# Fitting a helical minibinder to Protein Hit

This site on Protein Hit, from Paeniglutamicibacter, posed a problem of mixed chemistry. Built largely from loops, it set nonpolar side chains among charges and backbone groups, so a binder had to cover the greasy patches without stranding their polar neighbours away from water.

Target sequence: MLSFMDDQCVFCEIVSGGAAGHVVASNAHCVAFLDAAPINAGHTLVVPREHVRDIHGLDEVTSAAMFDLARRVANSLRESPLPCDGINLLMSNGKIAAQSVFHAHLHVVPRVENDGFGFVEAAKTGPTADELAATARLLRPGG

Starting binder, 71 residues: RSLEEKRKELKERIFEILASSSGLNVDFDKLFDEMASAAKDVGVSEEDFLEFMEKTGQSEFAEDVLERIRR

Here is the predicted structure of the unmutated complex.
Amino acid sequence: MLSFMDDQCVFCEIVSGGAAGHVVASNAHCVAFLDAAPINAGHTLVVPREHVRDIHGLDEVTSAAMFDLARRVANSLRESPLPCDGINLLMSNGKIAAQSVFHAHLHVVPRVENDGFGFVEAAKTGPTADELAATARLLRPGG
Amino acid sequence: RSLEEKRKELKERIFEILASSSGLNVDFDKLFDEMASAAKDVGVSEEDFLEFMEKTGQSEFAEDVLERIRR
Repeated sequence: MLSFMDDQCVFCEIVSGGAAGHVVASNAHCVAFLDAAPINAGHTLVVPREHVRDIHGLDEVTSAAMFDLARRVANSLRESPLPCDGINLLMSNGKIAAQSVFHAHLHVVPRVENDGFGFVEAAKTGPTADELAATARLLRPGG
Repeated sequence: RSLEEKRKELKERIFEILASSSGLNVDFDKLFDEMASAAKDVGVSEEDFLEFMEKTGQSEFAEDVLERIRR
């Protein structure tokens, strides 16, 4: 009758157990599993159990559960024998931001000195105080 | 091979490509080339490829990959 299995994305299939994944933690709303092409050993993806394309589709409960699970994974990394001198939490939303799988996923990335990860930024002049105030007004309701 | 067998093989290959992408340092040229190569090897029509990409939530890449299939 209804077959939603034929319409699942790659992360949906990992969450449901339909595809191979290395789950390290979960909660009611999210699952954490290892990135298959890690920046460093222990690089983990925290994903909602329901298919949500990106950050704009997350409700308050799921986003809170996602961050809490990421926090737990970060603590596990720091307590493990895996090298971890720092943690980045990163989420890419949209192709322009390098999102390659359109199921929301929060990266938990253990970092070590000289591991080669980073973003390249063009040289630029910072905004003035007036420009910052104008930008902030655009984001606040009522100015 | 039947259409169903082709779709299954395409899914397996595309999902492996996507799962092997880090998602933070994505080389989109390599990603799209690999997806295009998988589609060509399997031998799906352009219509079937587009349907697959839409149903699996990857329609955002469909045009970029199709461009490479057509090269």

All structures were computed, and every change in binding reflects a model's assessment of the predicted interface rather than a measurement. Each round edited the best design so far, called the working design. Target residues are labelled as such, and all others are the binder's.

## Helix 1 and helix 4

Round 1 put tyrosine in place of Phe15 and glutamine in place of Ser22, and what this did was reduce predicted binding. Phe15, on helix 1, had rested against the target's Cys9, Val10 and Glu13. Tyrosine gave up the cysteine contact and hydrogen-bonded to the backbone of target Gln8, while loop position 22 stayed peripheral. An added hydrogen bond was no guarantee of improvement.

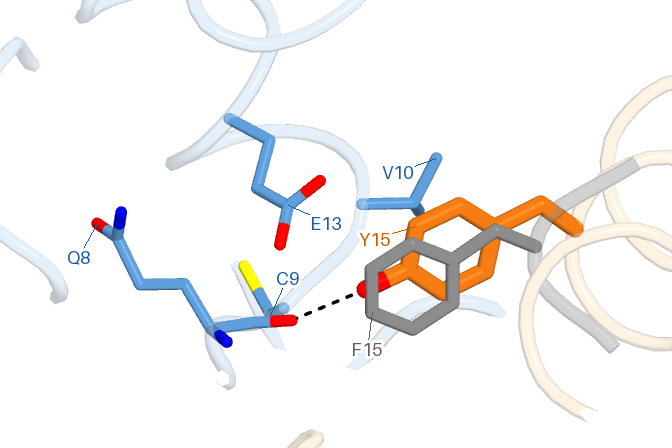
Tyrosine in place of Phe15 beside target Gln8, Cys9, Val10 and Glu13, with the old side chain gray, the new one orange and the target's residues blue. In every panel, a dashed line is a polar contact in that particular model; the description keeps to bonds found in a majority of the models.

In round 2, the variant with glutamine in place of both Glu60 and Phe61 behaved as a poorer binder in the model. On helix 4, Gln60 still touched target Arg53 but lacked the charge for the former salt bridge. Gln61 bonded to the backbone of target Ser100 but lost the ring's contact with target Lys95. Either loss could have mattered.

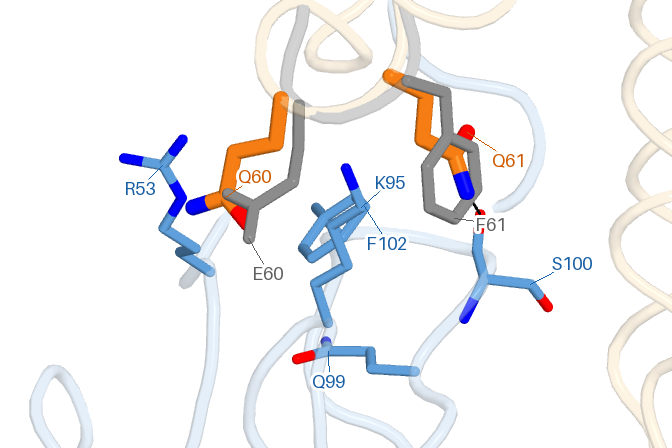
Glutamine in place of Glu60 and Phe61, near target Arg53, Lys95, Ser100 and Phe102.

## The middle helices and their neighbours

With valine in place of Phe28, tyrosine in place of Lys55 and phenylalanine in place of Thr56, round 3's binder was expected to bind far worse. Phe28 had touched target Ala98, Lys55 had paired with target Asp7, and Thr56 had only grazed the surface. The variant could not be placed reliably, so there were no new contacts to interpret.

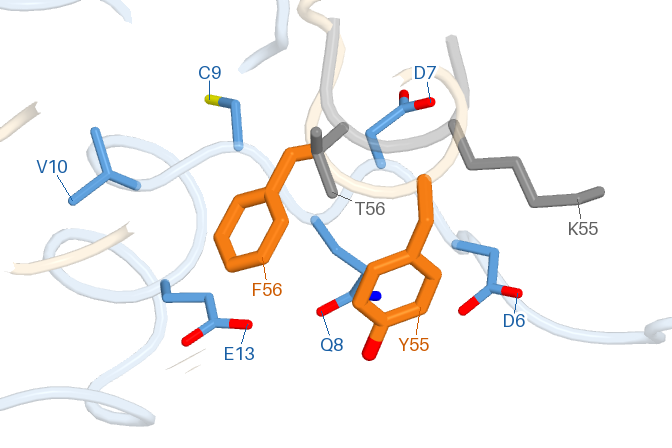
Tyrosine in place of Lys55 and phenylalanine in place of Thr56, near target Asp7, Gln8 and Cys9.

Round 4 tried leucine in place of Phe15 and methionine in place of Phe32: a large predicted impairment. Both edits removed rings, one from beside target Val10 and one from against target Lys95. No dependable arrangement emerged, suggesting that nonpolar character alone was insufficient in at least one of these positions.

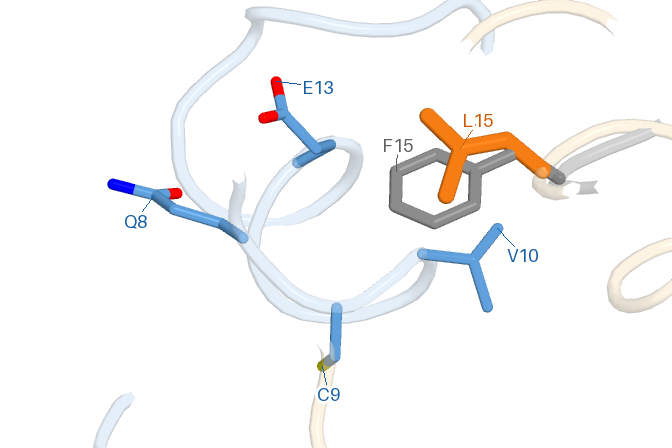
Leucine in place of Phe15, beside target Cys9, Val10 and Glu13.

## The loop after helix 1

Round 5 put proline in place of Leu24 and glutamate in place of Ser59, and the effect was to boost predicted binding. Proline kept leucine's contacts with the target's Leu90 and Phe117, and exchanged target His107 for target Ile39. Its ring restricts the backbone and may have steadied the loop on this nonpolar patch. Position 59 had no lasting contact before or after, though its new charge could have contributed. Both edits entered the working design.

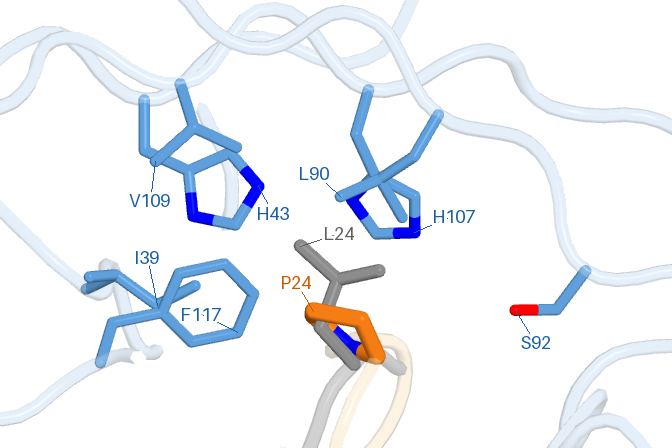
Proline in place of Leu24, among target Ile39, Leu90, His107 and Phe117.

Round 6's variant, with leucine in place of Pro24 and tryptophan in place of Phe61, was modelled as a compromised binder. Leucine recovered its original contacts, and tryptophan still lay against the target's Lys95 and Phe102. However, Val26 lost target Ala98, and Phe28 and Phe32 lost target Lys95, so the larger ring may have displaced its neighbours.

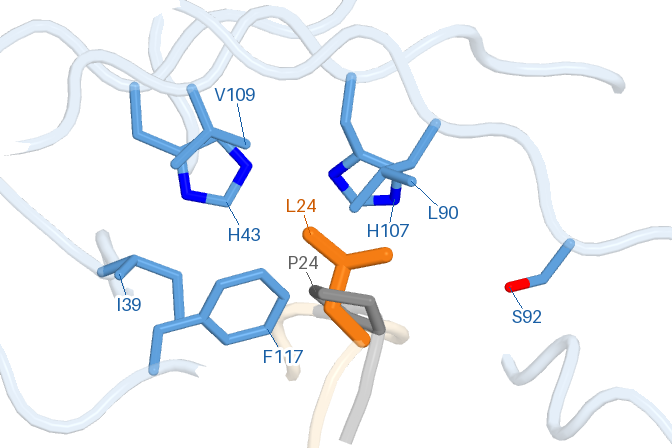
Leucine in place of Pro24, among target Ile39, Leu90, His107 and Phe117.

## Along the target's N-terminal segment

Given tryptophan in place of Phe15 and glutamate in place of Asp64 in round 7, the binder was predicted to bind far worse. Tryptophan kept the same partners as phenylalanine, whereas Glu64 lost aspartate's salt bridge to target Lys95. Ion pairs depend on geometry as well as charge, so the longer acid may have fitted badly, although tryptophan's bulk could not be ruled out.

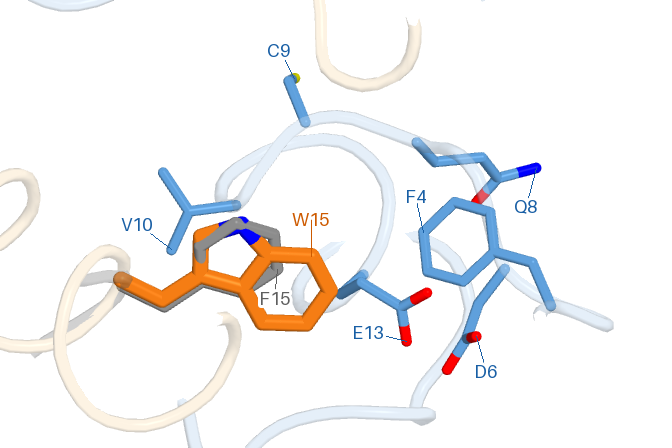
Tryptophan in place of Phe15, beside target Cys9, Val10 and Glu13.

Round 8 brought glutamate in place of Asp33, arginine in place of Lys55 and isoleucine in place of Thr56: a predicted improvement. On helix 3, isoleucine settled against target Gln8, which threonine had only brushed, and elsewhere Leu18 gained the target's Val10 and Val101. Arg55 touched target Asp7 more lightly than lysine had, and position 33 remained without a steady partner. Added packing was a plausible cause, and all three edits were carried forward.

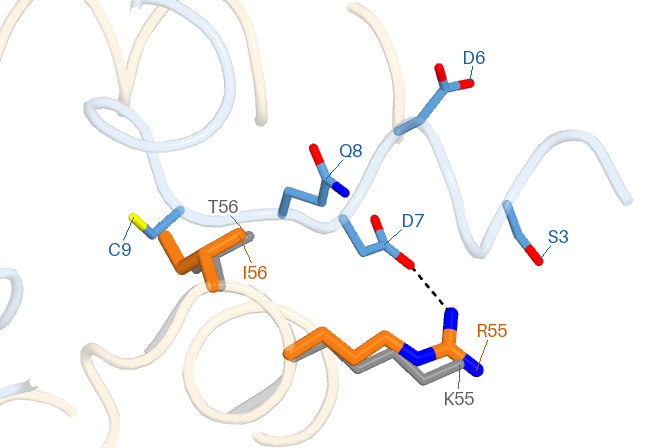
Arginine in place of Lys55 and isoleucine in place of Thr56, near target Asp7, Gln8 and Cys9.

Round 9 put tyrosine in place of Phe15 and serine in place of Gly57, which sharply reduced predicted binding. The model found no trustworthy placement. Gly57 had scarcely reached target Phe102, but glycine allows backbone angles that other residues resist, and the turn between helices 3 and 4 may have needed them.

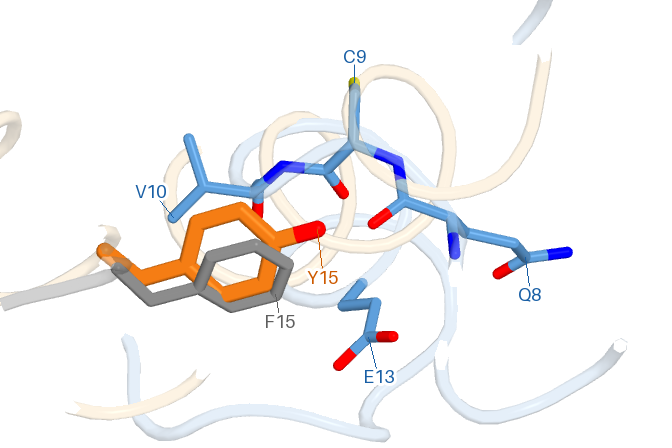
Tyrosine in place of Phe15, laid onto the earlier design's pose beside target Gln8, Cys9, Val10 and Glu13.

In round 10, the variant with tyrosine in place of Phe15 and leucine in place of Ala19 behaved in the model much like the working design. Tyrosine again traded target Cys9 for the backbone of target Gln8. Leucine reached the target's Val10 and Phe11, where alanine had made only glancing contacts. A gain and a loss may have cancelled, and the variant was set aside.

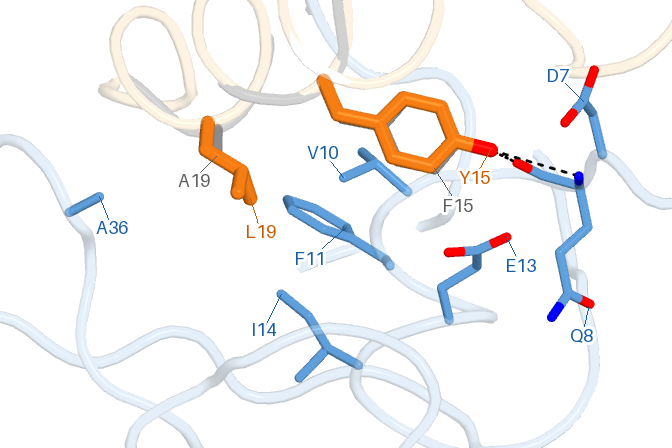
Tyrosine in place of Phe15 and leucine in place of Ala19, near target Gln8, Val10, Phe11 and Glu13.

With tyrosine in place of Phe15, serine in place of Gly57 and leucine in place of Phe61, round 11's binder was expected to bind far worse. Leucine removed the ring that had met the target's Lys95, Ser100 and Phe102. No reliable complex emerged, but the other two edits had already caused that in round 9, so leucine's own effect remained unknown.

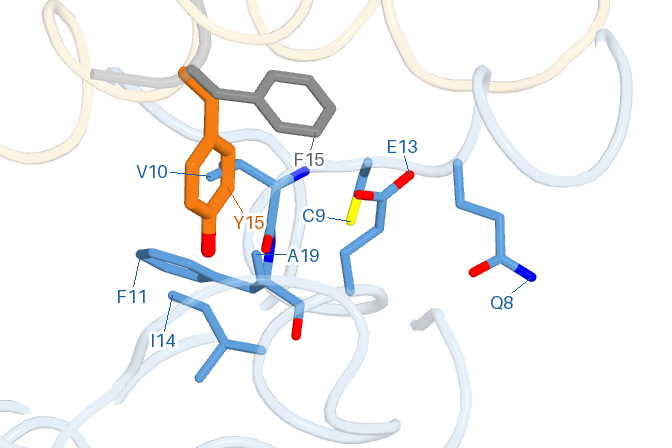
Tyrosine in place of Phe15, superposed on the earlier design's pose near target Cys9, Val10, Phe11 and Glu13.

Round 12 tried leucine in place of Ala19 and alanine in place of Ser20: a computed gain in binding. Leucine again covered the target's Val10 and Phe11, while position 20 stayed marginal and Phe15 lost target Cys9. Burying that nonpolar patch probably helped, and alanine may have supported helix 1, since it favors helices more than serine does. Both edits joined the working design.

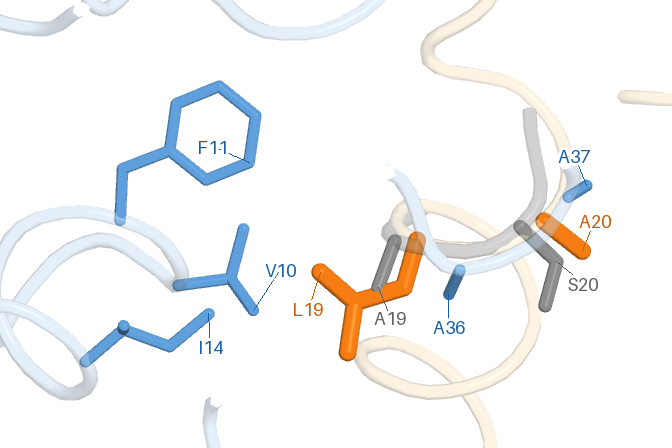
Leucine in place of Ala19 and alanine in place of Ser20, near target Val10, Phe11, Ala36 and Ala37.

Round 13 put arginine in place of Lys11, phenylalanine in place of Leu18 and tyrosine in place of Leu19, and together they cut predicted binding steeply. Arginine preserved the salt bridge to target Glu13, but neither new ring kept leucine's contact with target Val10. Tyr19 instead reached the target's Ile14, Phe33, Asp35 and Ala36 and bonded to the backbone of target Leu34. The rings may have been too large for the leucines' space.

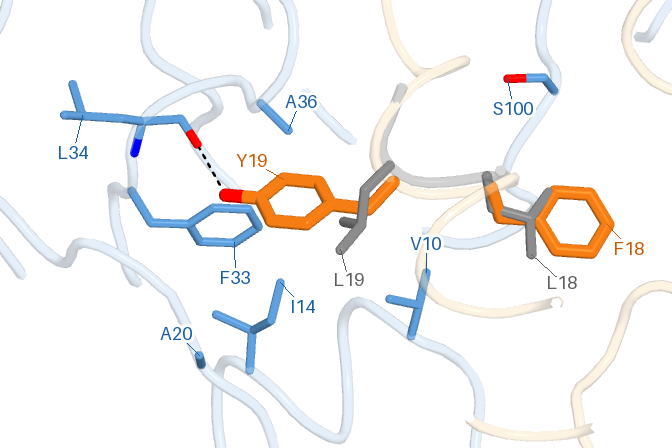
Phenylalanine in place of Leu18 and tyrosine in place of Leu19, near target Val10, Ile14, Phe33 and Leu34.

## Polar contacts around the binder's loops

Round 14's variant, with phenylalanine in place of Gly57 and methionine in place of Gln58, was modelled as a much weaker binder. Phe57 found the target's Cys9 and His51. Methionine stayed against target Phe102 but could not reproduce glutamine's hydrogen bonds to the backbone of target Ser100 and Phe102. Losing those bonds, or glycine's flexibility, probably outweighed the new packing.

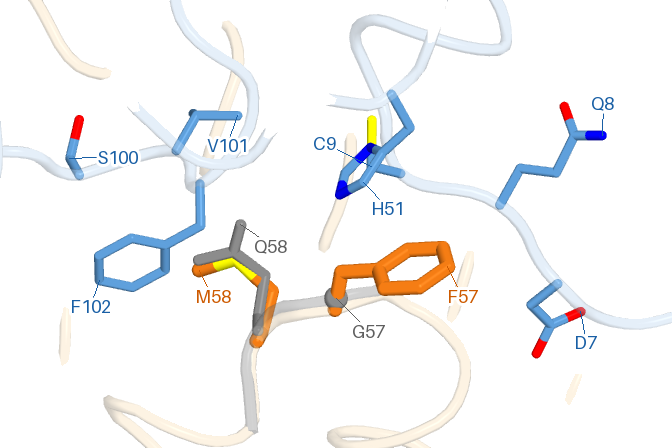
Phenylalanine in place of Gly57 and methionine in place of Gln58, near target Cys9, His51, Ser100 and Phe102.

Given histidine in place of both Lys11 and Ser22 in round 15, the binder was predicted to bind far less well. His11 touched target Asp7 but held target Glu13 by a hydrogen bond instead of a salt bridge. Ser22 had by now formed hydrogen bonds with the target's Asp35 and His107, and histidine left both for target Ala37. Lost charge at one position and added bulk at the other were both plausible causes.

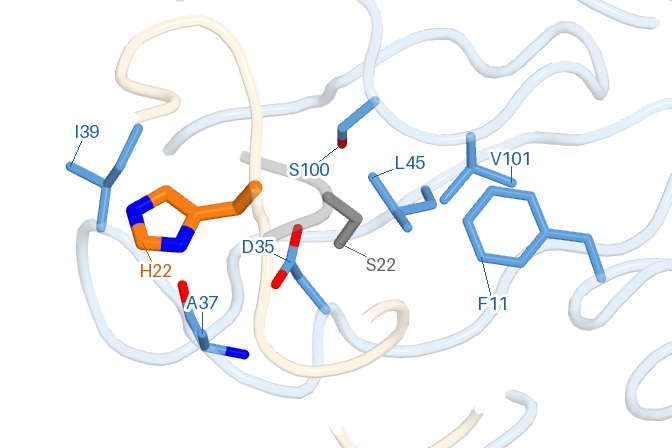
Histidine in place of Ser22, near target Asp35, Ala37 and Ile39.

## Helix 3 and the rings around target Lys95

Round 16 brought valine in place of Leu19 and tyrosine in place of Arg55: a predicted impairment. Valine touched target Ala36 instead of the target's Val10 and Phe11, perhaps for lack of reach. Arg55 formed a salt bridge with target Asp7 in the working design, and neutral tyrosine exchanged this for a hydrogen bond and packing with target Gln8.

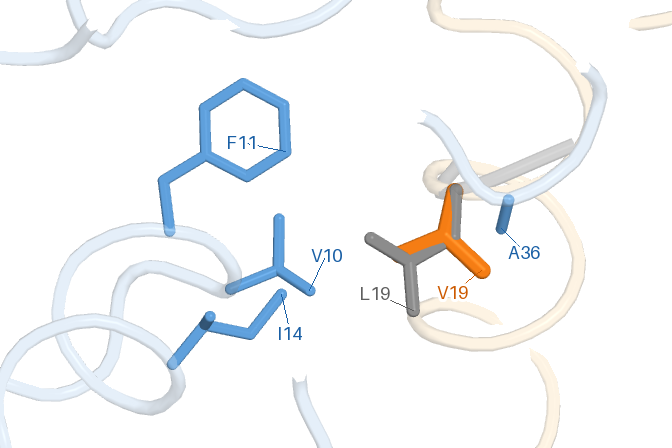
Valine in place of Leu19, near target Val10, Phe11 and Ala36.

Round 17 put valine in place of Phe28 and lysine in place of Arg55, and what this did was weaken predicted binding. Valine lost the ring's contacts with the target's Lys95 and Ala98, and Phe32 also came away from that lysine. Lys55, though still positive, lay against target Phe4 rather than pairing with target Asp7. Either edit could have been responsible.

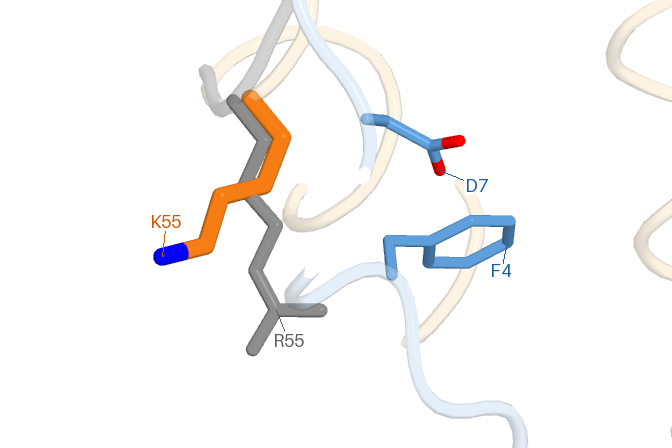
Lysine in place of Arg55, near target Phe4 and Asp7.

In round 18, the variant with isoleucine in place of both Phe32 and Phe61 behaved as a poorer binder in the prediction. Ile32 lost target Lys95, while Ile61 kept it but lost the target's Ser100 and Phe102. A short, branched side chain apparently could not cover the same surface as a flat ring.

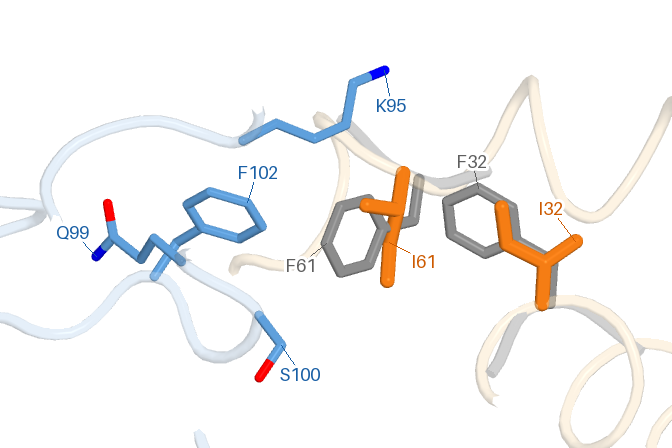
Isoleucine in place of Phe32 and Phe61, near target Lys95, Ser100 and Phe102.

## The interface as a whole

The best design overall came from round 12 and was predicted to bind far better than the start, with a confidently modelled interface. It carried Leu19, Ala20, Pro24, Glu33, Arg55, Ile56 and Glu59, none of which had been tested alone.

Final sequence: RSLEEKRKELKERIFEILLASSGPNVDFDKLFEEMASAAKDVGVSEEDFLEFMERIGQEEFAEDVLERIRR

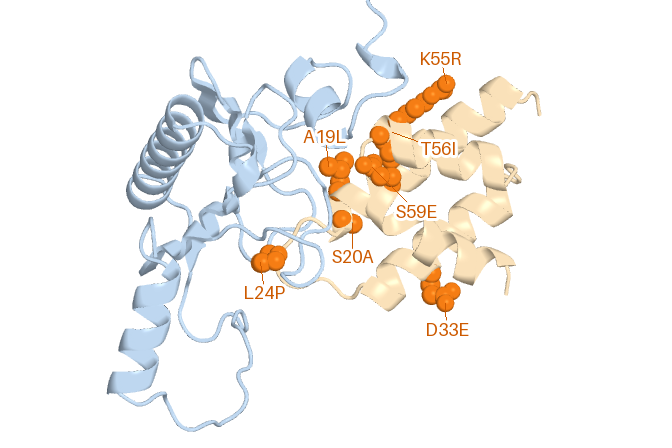
The whole final complex, with the target pale blue, the binder pale orange and the side chains that differ from the start as orange spheres.

The predictions favored nonpolar side chains of closely matched size. Phe15, Leu18 and Leu19 gathered around target Val10, Pro24 met the target's Ile39, Leu90 and Phe117, and Ile56 lay against target Gln8. Phe28, Phe32 and Phe61 surrounded target Lys95, whose long hydrocarbon stem can support aromatic packing.

They also favored complementary charges: Lys11 and Arg55 opposite the target's Glu13 and Asp7, Glu59 and Glu60 opposite target Arg53, and the short acid Asp64 opposite target Lys95. Small, polar Ser22 and the amide of Gln58 supplied hydrogen bonds, with glycine retained at position 57.

Although grouped edits left individual blame uncertain, the predictions argued against shrinking the interface phenylalanines or enlarging them to tryptophan, placing rings at positions 18, 19 or 22, replacing Gly57, and giving up salt bridges or the backbone bonds of Gln58 for new contacts elsewhere.